Designing a minibinder against a DUF4428 domain-containing protein

The site on this DUF4428 domain-containing protein mixes lysines and arginines with aromatic rings, histidines and an aspartate. A binder has to accommodate those charges while covering the nonpolar surface between them. Every structure here is computed, and each statement about binding rests on a prediction for the interface rather than a measurement.

Target sequence: MRKVYCDYCGRQAEYVDSKVIYGKSYGMMYLCRNCMAYVGVHKGTDKPLGRLANAELRCWKKRAHAVFDPLWQRGRFRGHRNAAYGWLAQKMGLPVEQTHIGMFDVAQCRKAIHIIENETRGGSSHG

Starting binder, a helical protein of 65 residues: DEIRRFKRRIRRLARQGFTKDELMEEAYRFISYLARANGYDDDEYDEFIFDDLFDLFEFIQDELR

The predicted pose of the binder on its target:
């Protein structure tokens, strides 16, 4: 049986249907009720997508996606998501297999945002 | 930006008397639409559901009190 632990308090997270939180099921998750931190799972598995995230981390992940995703959706890595993550991994000094925003903590999200904003800000000729 | 527009729509619908369940279904359809429009794979879609949809549920609950 897979055991997943909360990074915030160290307690074992529960593998639960999200309906226990919201009254309707929107999928399975690992939940720490003590910290109100959670994470979804890979489709068809019990493998967590990343680390359990409290509200603060979820907010930072959204900010990271907001600056990163355009790079492979329409920017310099258009159509090449894996290349965009490869570039980010190099800039952050992380192994490629550990470089997915869902796996980041707050510090990693902040660092990724800083790197990406410096890359895109340097391209502007007028402010 | 689309999320801000969606939140304004939710506030309007809440004032018109739409129920929590109706607004949560609207949020689910909206987030699912955004994930598809962004070209997310299954893992990114699942992440998007848990990161963005649940934040919208909290917003809806606050608006309905």
């Amino acid at each position: 049986m897979r055991k997943v632990y909360c990074d915030y308090c160290g307690r074992q997270a529960e593998y639960v249907d999200s309906k226990v939180i919201y009254g309707k099921s929107y999928g399975m998750m690992y939940l720490c009720r003590n910290c109100m931190a959670y994470v979804g799972v890979h489709k068809g598995t019990d493998k967590p997508l990343g680390r359990l995230a409290n509200a603060e981390l979820r907010c930072w992940k959204k900010r990271a996606h907001a600056v990163f995703d355009p790079l492979w959706q329409r920017g310099r890595f258009r159509g090449h998501r894996n290349a965009a993550y490869g570039w980010l991994a190099q800039k952050m000094g992380l192994p490629v297999e550990q470089t997915h925003i869902g796996m980041f903590d707050v510090a990693q999200c902040r660092k990724a945002i800083h790197i990406i904003e410096n890359e895109t800000r340097g391209g502007s000729s007028h402010g | 930006d689309e999320i801000r527009r969606f939140k304004r729509r939710i506030r309007r619908l809440a004032r018109q008397g739409f129920t929590k369940d109706e607004l949560m279904e609207e949020a689910y359809r909206f987030i699912s639409y955004l994930a598809r429009a962004n070209g997310y794979d299954d893992d990114e879609y699942d992440e998007f559901i848990f990161d963005d949809l649940f934040d919208l549920f909290e917003f809806i609950q606050d608006e309905l009190r």

Each step is compared with the parent sequence, the best design up to that point. All swaps are in the binder.

The first step combines Asp43Thr, Phe50Leu and Phe57Tyr, and predicted affinity decreases. In the parent sequence, these third-helix residues all touch the target: Asp43 hydrogen-bonds to its His42, Phe50 lies against its Met29 and Gly40, and Phe57 meets its Tyr22 and Tyr26. The variant cannot be placed reliably, and no single swap can be blamed.

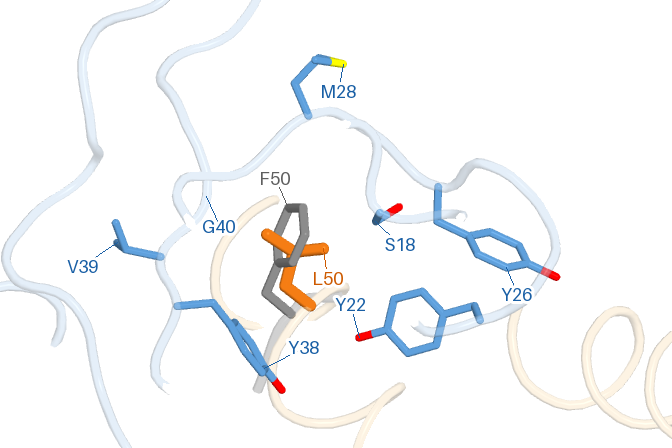
Phe50Leu near the target's Tyr38, Val39 and Gly40, with the old side chain gray, the new one orange and target residues blue. Dashes in these pictures mark polar contacts in a single prediction; the text follows the consensus of the predictions, so the two can differ.

Glu47Asp, made alone, lowers predicted affinity. Binder Glu47 forms a salt bridge with the target's Lys61 and hydrogen-bonds to its His65 and Gly102 backbone. The variant has no dependable binding mode. Aspartate keeps the charge but is one carbon shorter, so reach probably matters.

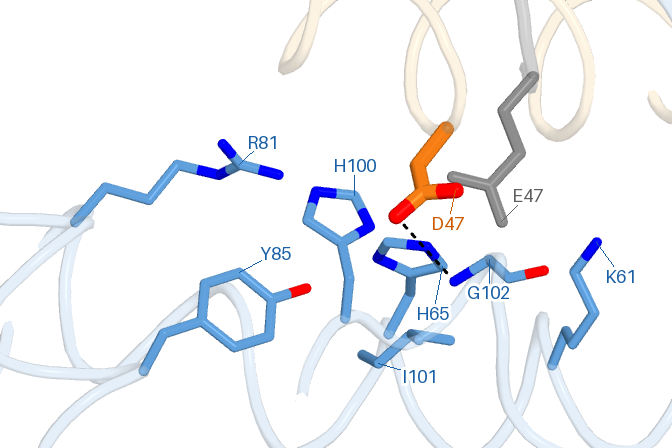
Glu47Asp near the target's Lys61, His65 and Gly102.

With Ser32Arg and Asp51Leu, predicted affinity increases. Position 32, in the second helix, makes no lasting contact either way. Position 51 gives up a salt bridge with the target's Lys61 and instead rests against that residue and Arg58, whose long carbon chains plausibly suit leucine. Binder Lys20 and Phe54 also gain hydrogen bonds to the target's Tyr22, and binder Met24 meets its Tyr26. Both swaps are kept.

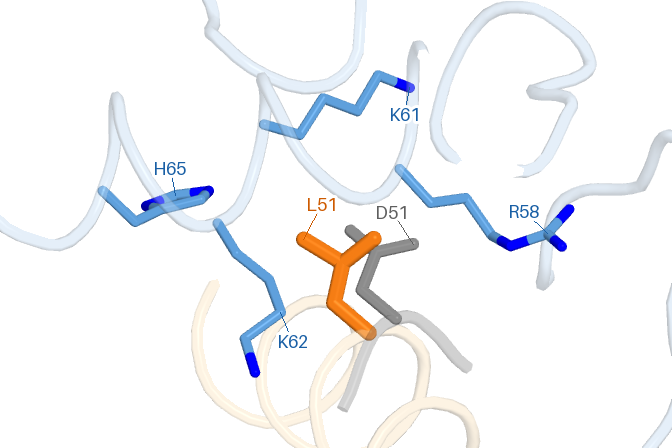
Asp51Leu beside the target's Arg58, Lys61 and Lys62.

Next come Arg9Lys, Asn38Lys and Phe50Asp, which raise predicted affinity. Position 9, in the first helix, stays clear of the target, and position 38 goes from a backbone hydrogen bond with the target's Gln73 to a glancing contact. Phe50 lay over target residues Tyr38, Val39 and Gly40. Asp50 instead hydrogen-bonds to the Gly40 backbone, touches Leu49 and pairs with Arg58, so this spot may suit a small polar group. Binder Lys20 loses its hydrogen bond, but all three swaps carry forward.

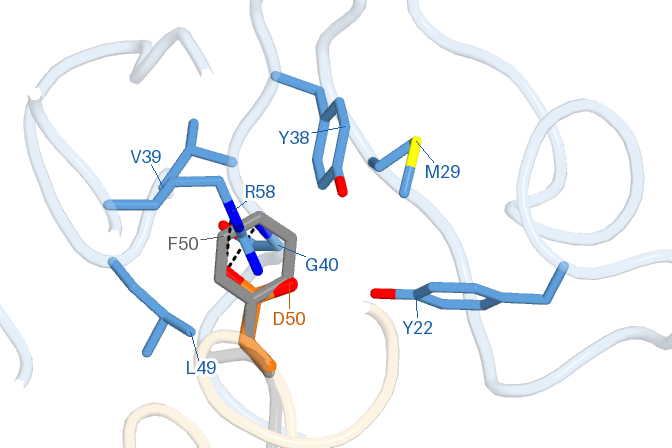
Phe50Asp among the target's Tyr38, Gly40, Leu49 and Arg58.

Glu25Arg, Lys38Asn and Leu51Glu together bring a large decrease in predicted affinity. In the second helix, Glu25 paired with the target's Lys24, whereas arginine puts like charges side by side. Glu51 hydrogen-bonds to the target's His65 but abandons leucine's packing on Arg58, Lys61 and Lys62. Either change could outweigh the new contact between Asn38 and the target's Trp72.

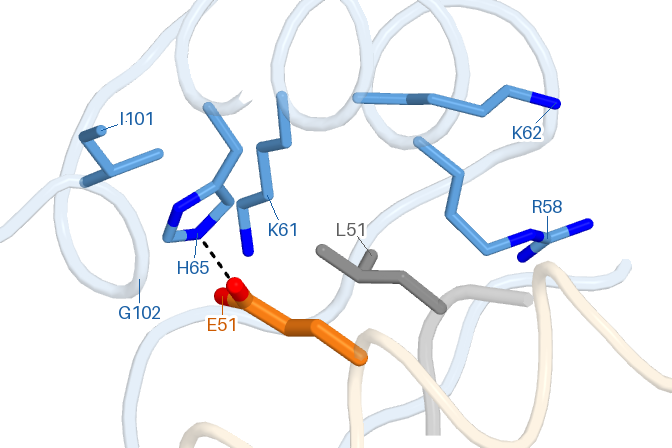
Leu51Glu near the target's Arg58, Lys61, Lys62 and His65.

Predicted affinity also falls steeply with Glu47Asp, Phe54Val and Asp55Gly, and the complex becomes too uncertain to describe. The swaps shorten the partner of the target's His65, remove a ring from its Ile21, Tyr22 and Tyr38, and delete the acid paired with its Lys62. Glycine may also weaken the third helix.

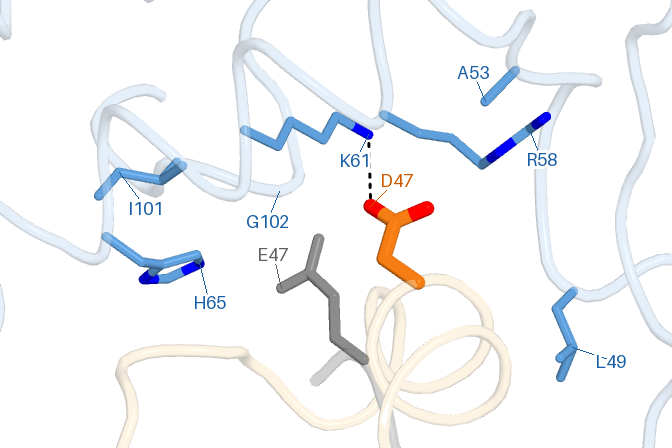
Glu47Asp with the target's Lys61, His65 and Gly102.

The step combining Tyr40Phe, Asp43Gln and Phe54Tyr sharply decreases predicted affinity. Tyr40, in the loop before the third helix, loses the hydroxyl available to the target's Asp69. The partner of the target's His42 becomes longer and neutral, and position 54 gains a hydroxyl in a largely nonpolar patch. With no trustworthy structure for the variant, these remain possible causes.

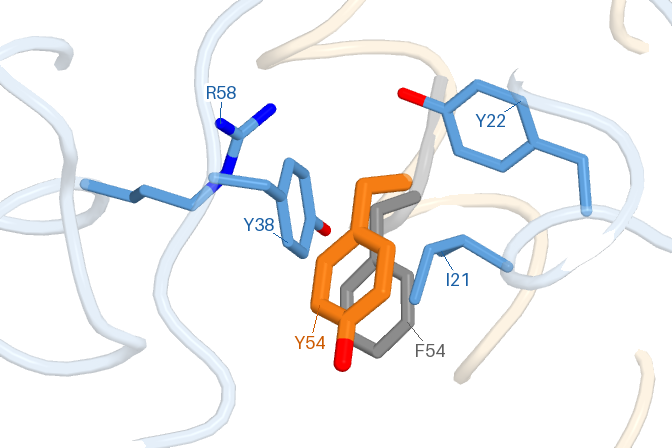
Phe54Tyr laid onto the earlier design's pose, beside the target's Ile21, Tyr22 and Tyr38.

Asp1Asn and Ile3Val increase predicted affinity and join the parent sequence. Both sit at the binder's N-terminal end, with no stable target contact before or after. Binder Lys20 regains its hydrogen bond to the target's Tyr22 backbone, but the contacts do not explain how.

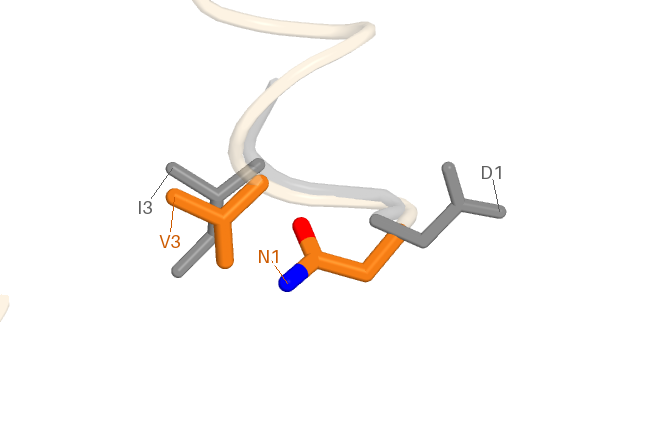
Asp1Asn and Ile3Val, with no target residue close enough to draw.

Asp52Asn alone gives an increase in predicted affinity and is retained. This third-helix residue trades a salt bridge with the target's Lys62 for a marginal contact, which does not account for the gain. Removing one charge from a very acidic helix may ease repulsion within the binder.

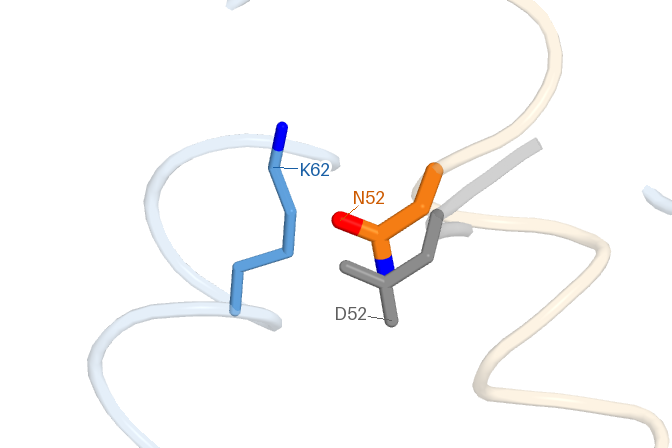
Asp52Asn beside the target's Lys62.

Predicted affinity rises with Glu25Asp, Asp41Thr and Glu44Arg. Asp25 keeps the salt bridge to the target's Lys24 and the hydrogen bond to its Tyr26, adding packing on the former and a backbone hydrogen bond to the latter. Loop position 41 has no persistent contact either way. Position 44 changes target partners: glutamate lay against Trp72 and paired with Arg81, while arginine pairs with Asp69 and both packs against and hydrogen-bonds to His65. All three swaps are adopted, their separate shares unknown.

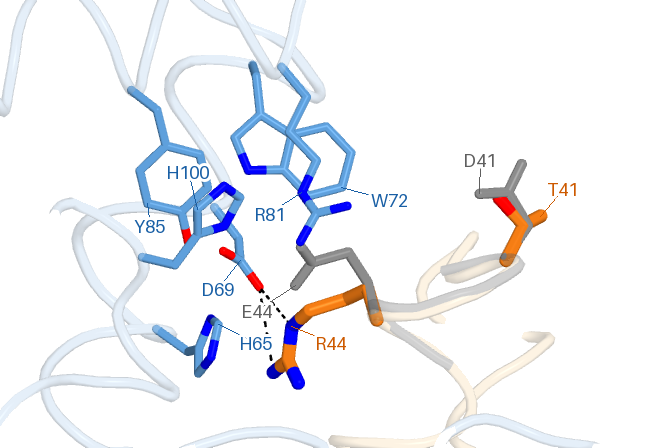
Glu44Arg and Asp41Thr near the target's His65, Asp69, Trp72 and Arg81.

Arg44Asp with Leu51Glu decreases predicted affinity. Asp44 leaves the target's His65 and Asp69 for its Trp72 and Arg81. Glu51 still touches the target's Lys61 but loses Arg58 and Lys62, suggesting again that these basic residues are better met by a nonpolar side chain here.

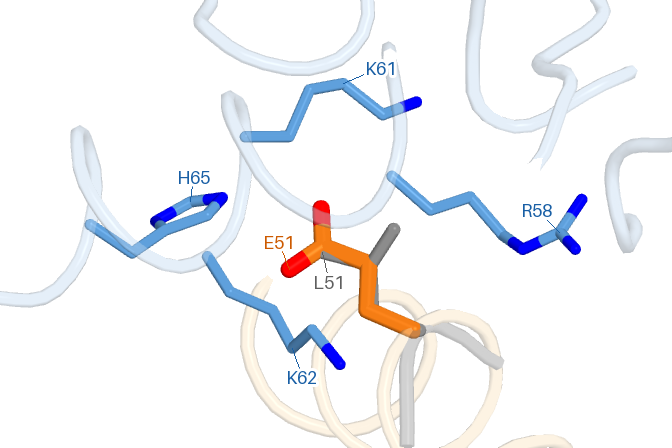
Leu51Glu against the target's Arg58, Lys61 and Lys62.

After Asp25Glu, Asn52Ser and Phe57Ile, predicted affinity is far lower. Glu25 keeps only the salt bridge to the target's Lys24, and Ser52 loses a faint contact with its Lys62. Ile57 touches the target's Tyr22 but, unlike phenylalanine, not Ile21. Binder Lys20, Met24 and Phe54 also lose interactions with Tyr22, so this whole edge appears to loosen.

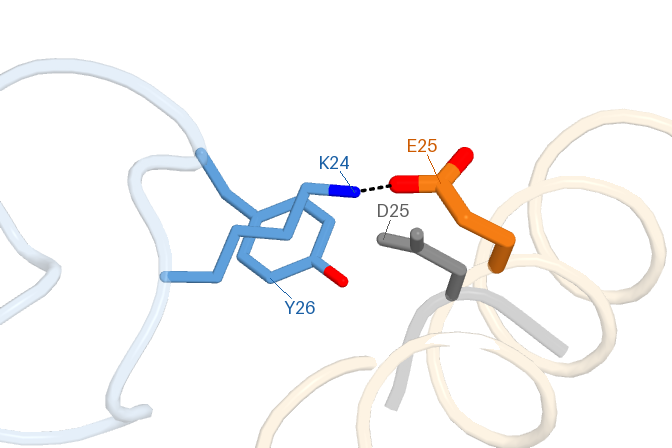
Asp25Glu beside the target's Lys24 and Tyr26.

Asp50Gln and Asp55Met reduce predicted affinity. Gln50 lies against the target's Tyr38 in place of aspartate's contacts with the Gly40 backbone and Leu49. Met55 only grazes the target's Lys62, where aspartate formed a salt bridge, and binder Leu51 slips off the target's Lys61. The loss of either acid could be responsible.

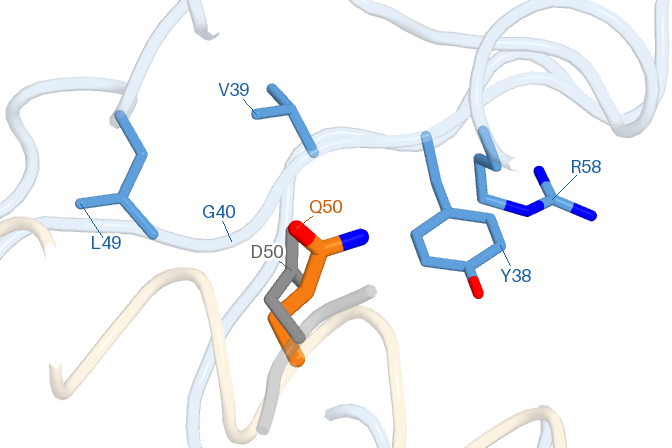
Asp50Gln near the target's Tyr38, Gly40 and Leu49.

The single swap Tyr40Lys causes a large drop in predicted affinity. Lysine forms a salt bridge with the target's Asp69, but tyrosine both hydrogen-bonded to that residue and packed against it and Trp72. Binder Arg44 meanwhile loses the target's Asp69 and His65 and ends up near its like-charged Arg81. The lysine probably competes with Arg44 for the same acid.

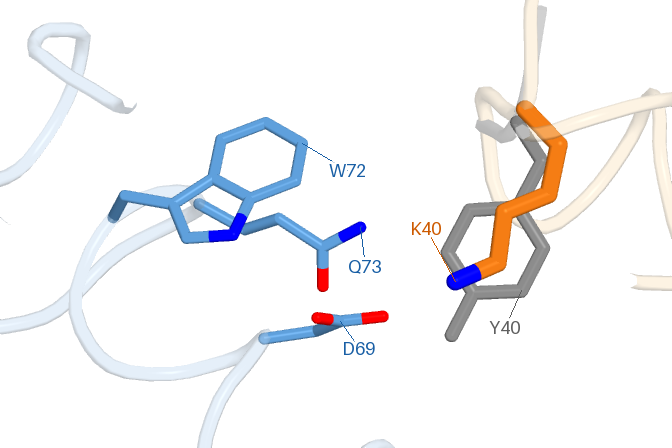
Tyr40Lys beside the target's Asp69, Trp72 and Gln73.

With Asp25Ser, Arg44Glu and Glu47Ala, predicted affinity decreases. Ser25 loses the target's Lys24 and only brushes its Tyr26. Glu44 returns to the target's Trp72 and Arg81, and Ala47 just reaches its Leu49, so neither holds His65. Binder Phe54 gains packing on the target's Ser18, Tyr26 and Met29, apparently too little to compensate.

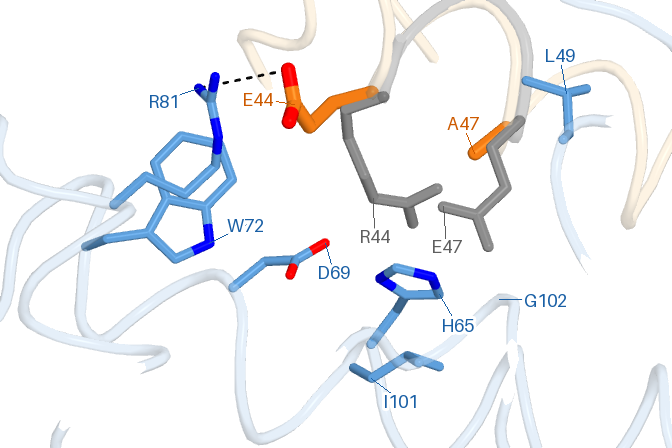
Arg44Glu and Glu47Ala near the target's His65, Asp69, Trp72 and Arg81.

Glu47Asn on its own decreases predicted affinity. Asparagine keeps the hydrogen bond to the target's His65 but no longer packs against it. Contacts shift elsewhere too, with binder Lys20, Asp21 and Met24 losing interactions with the target's Tyr22, Lys24 and Tyr26, respectively. As with aspartate, a shorter side chain seems to fit less well.

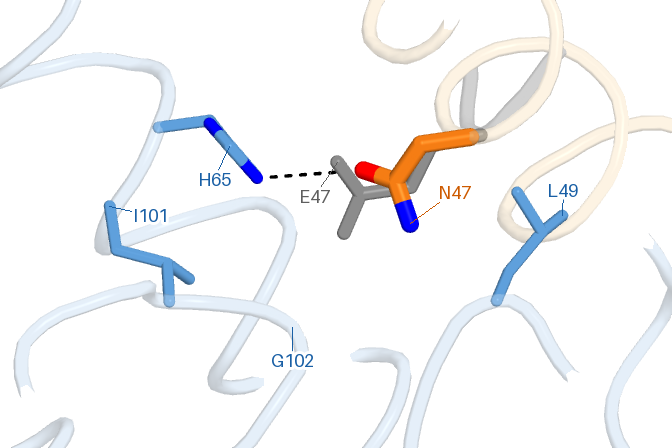
Glu47Asn near the target's His65 and Leu49.

The best design is the parent sequence established by Glu25Asp, Asp41Thr and Glu44Arg. It also carries Asp1Asn, Ile3Val, Arg9Lys, Ser32Arg, Asn38Lys, Phe50Asp, Asp51Leu and Asp52Asn. Its interface is modelled with confidence, and its predicted affinity is far above that of the starting binder.

Final sequence: NEVRRFKRKIRRLARQGFTKDELMDEAYRFIRYLARAKGYTDDRYDEFIDLNLFDLFEFIQDELR

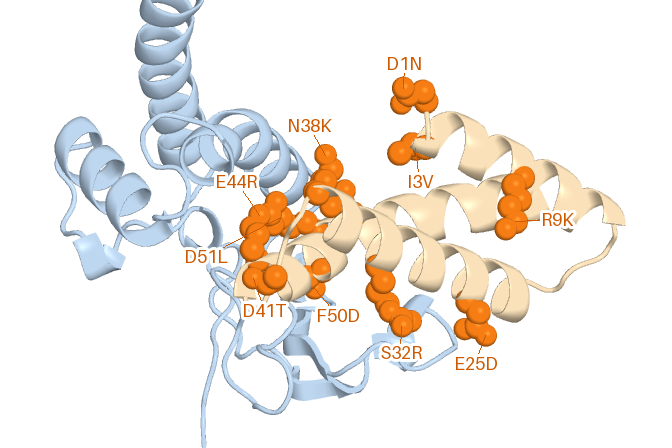
The final complex, with the target pale blue, the binder pale orange and side chains that differ from the start as orange spheres.

The predictions favor a binder that engages this target through its second and third helices and the loop between them. Single swaps give the clearest evidence: tyrosine at binder position 40 against the target's Asp69 and Trp72, glutamate at 47 to reach its His65, and asparagine over aspartate at 52. Combined swaps support aspartate at 25 for the target's Lys24 and Tyr26, arginine at 44 for its His65 and Asp69, aspartate at 50 for its Gly40 backbone, and leucine at 51 along its Arg58, Lys61 and Lys62. More tentatively, they support keeping binder Phe54 and Phe57 on the target's Ile21 and Tyr22, Asp43 at its His42, and Asp55 at its Lys62. The predictions disfavor a positive charge at binder position 25, lysine at 40, a shortened side chain at 47 and an acid at 51. On this surface, a salt bridge gained at the expense of packing tends to accompany lower predicted affinity.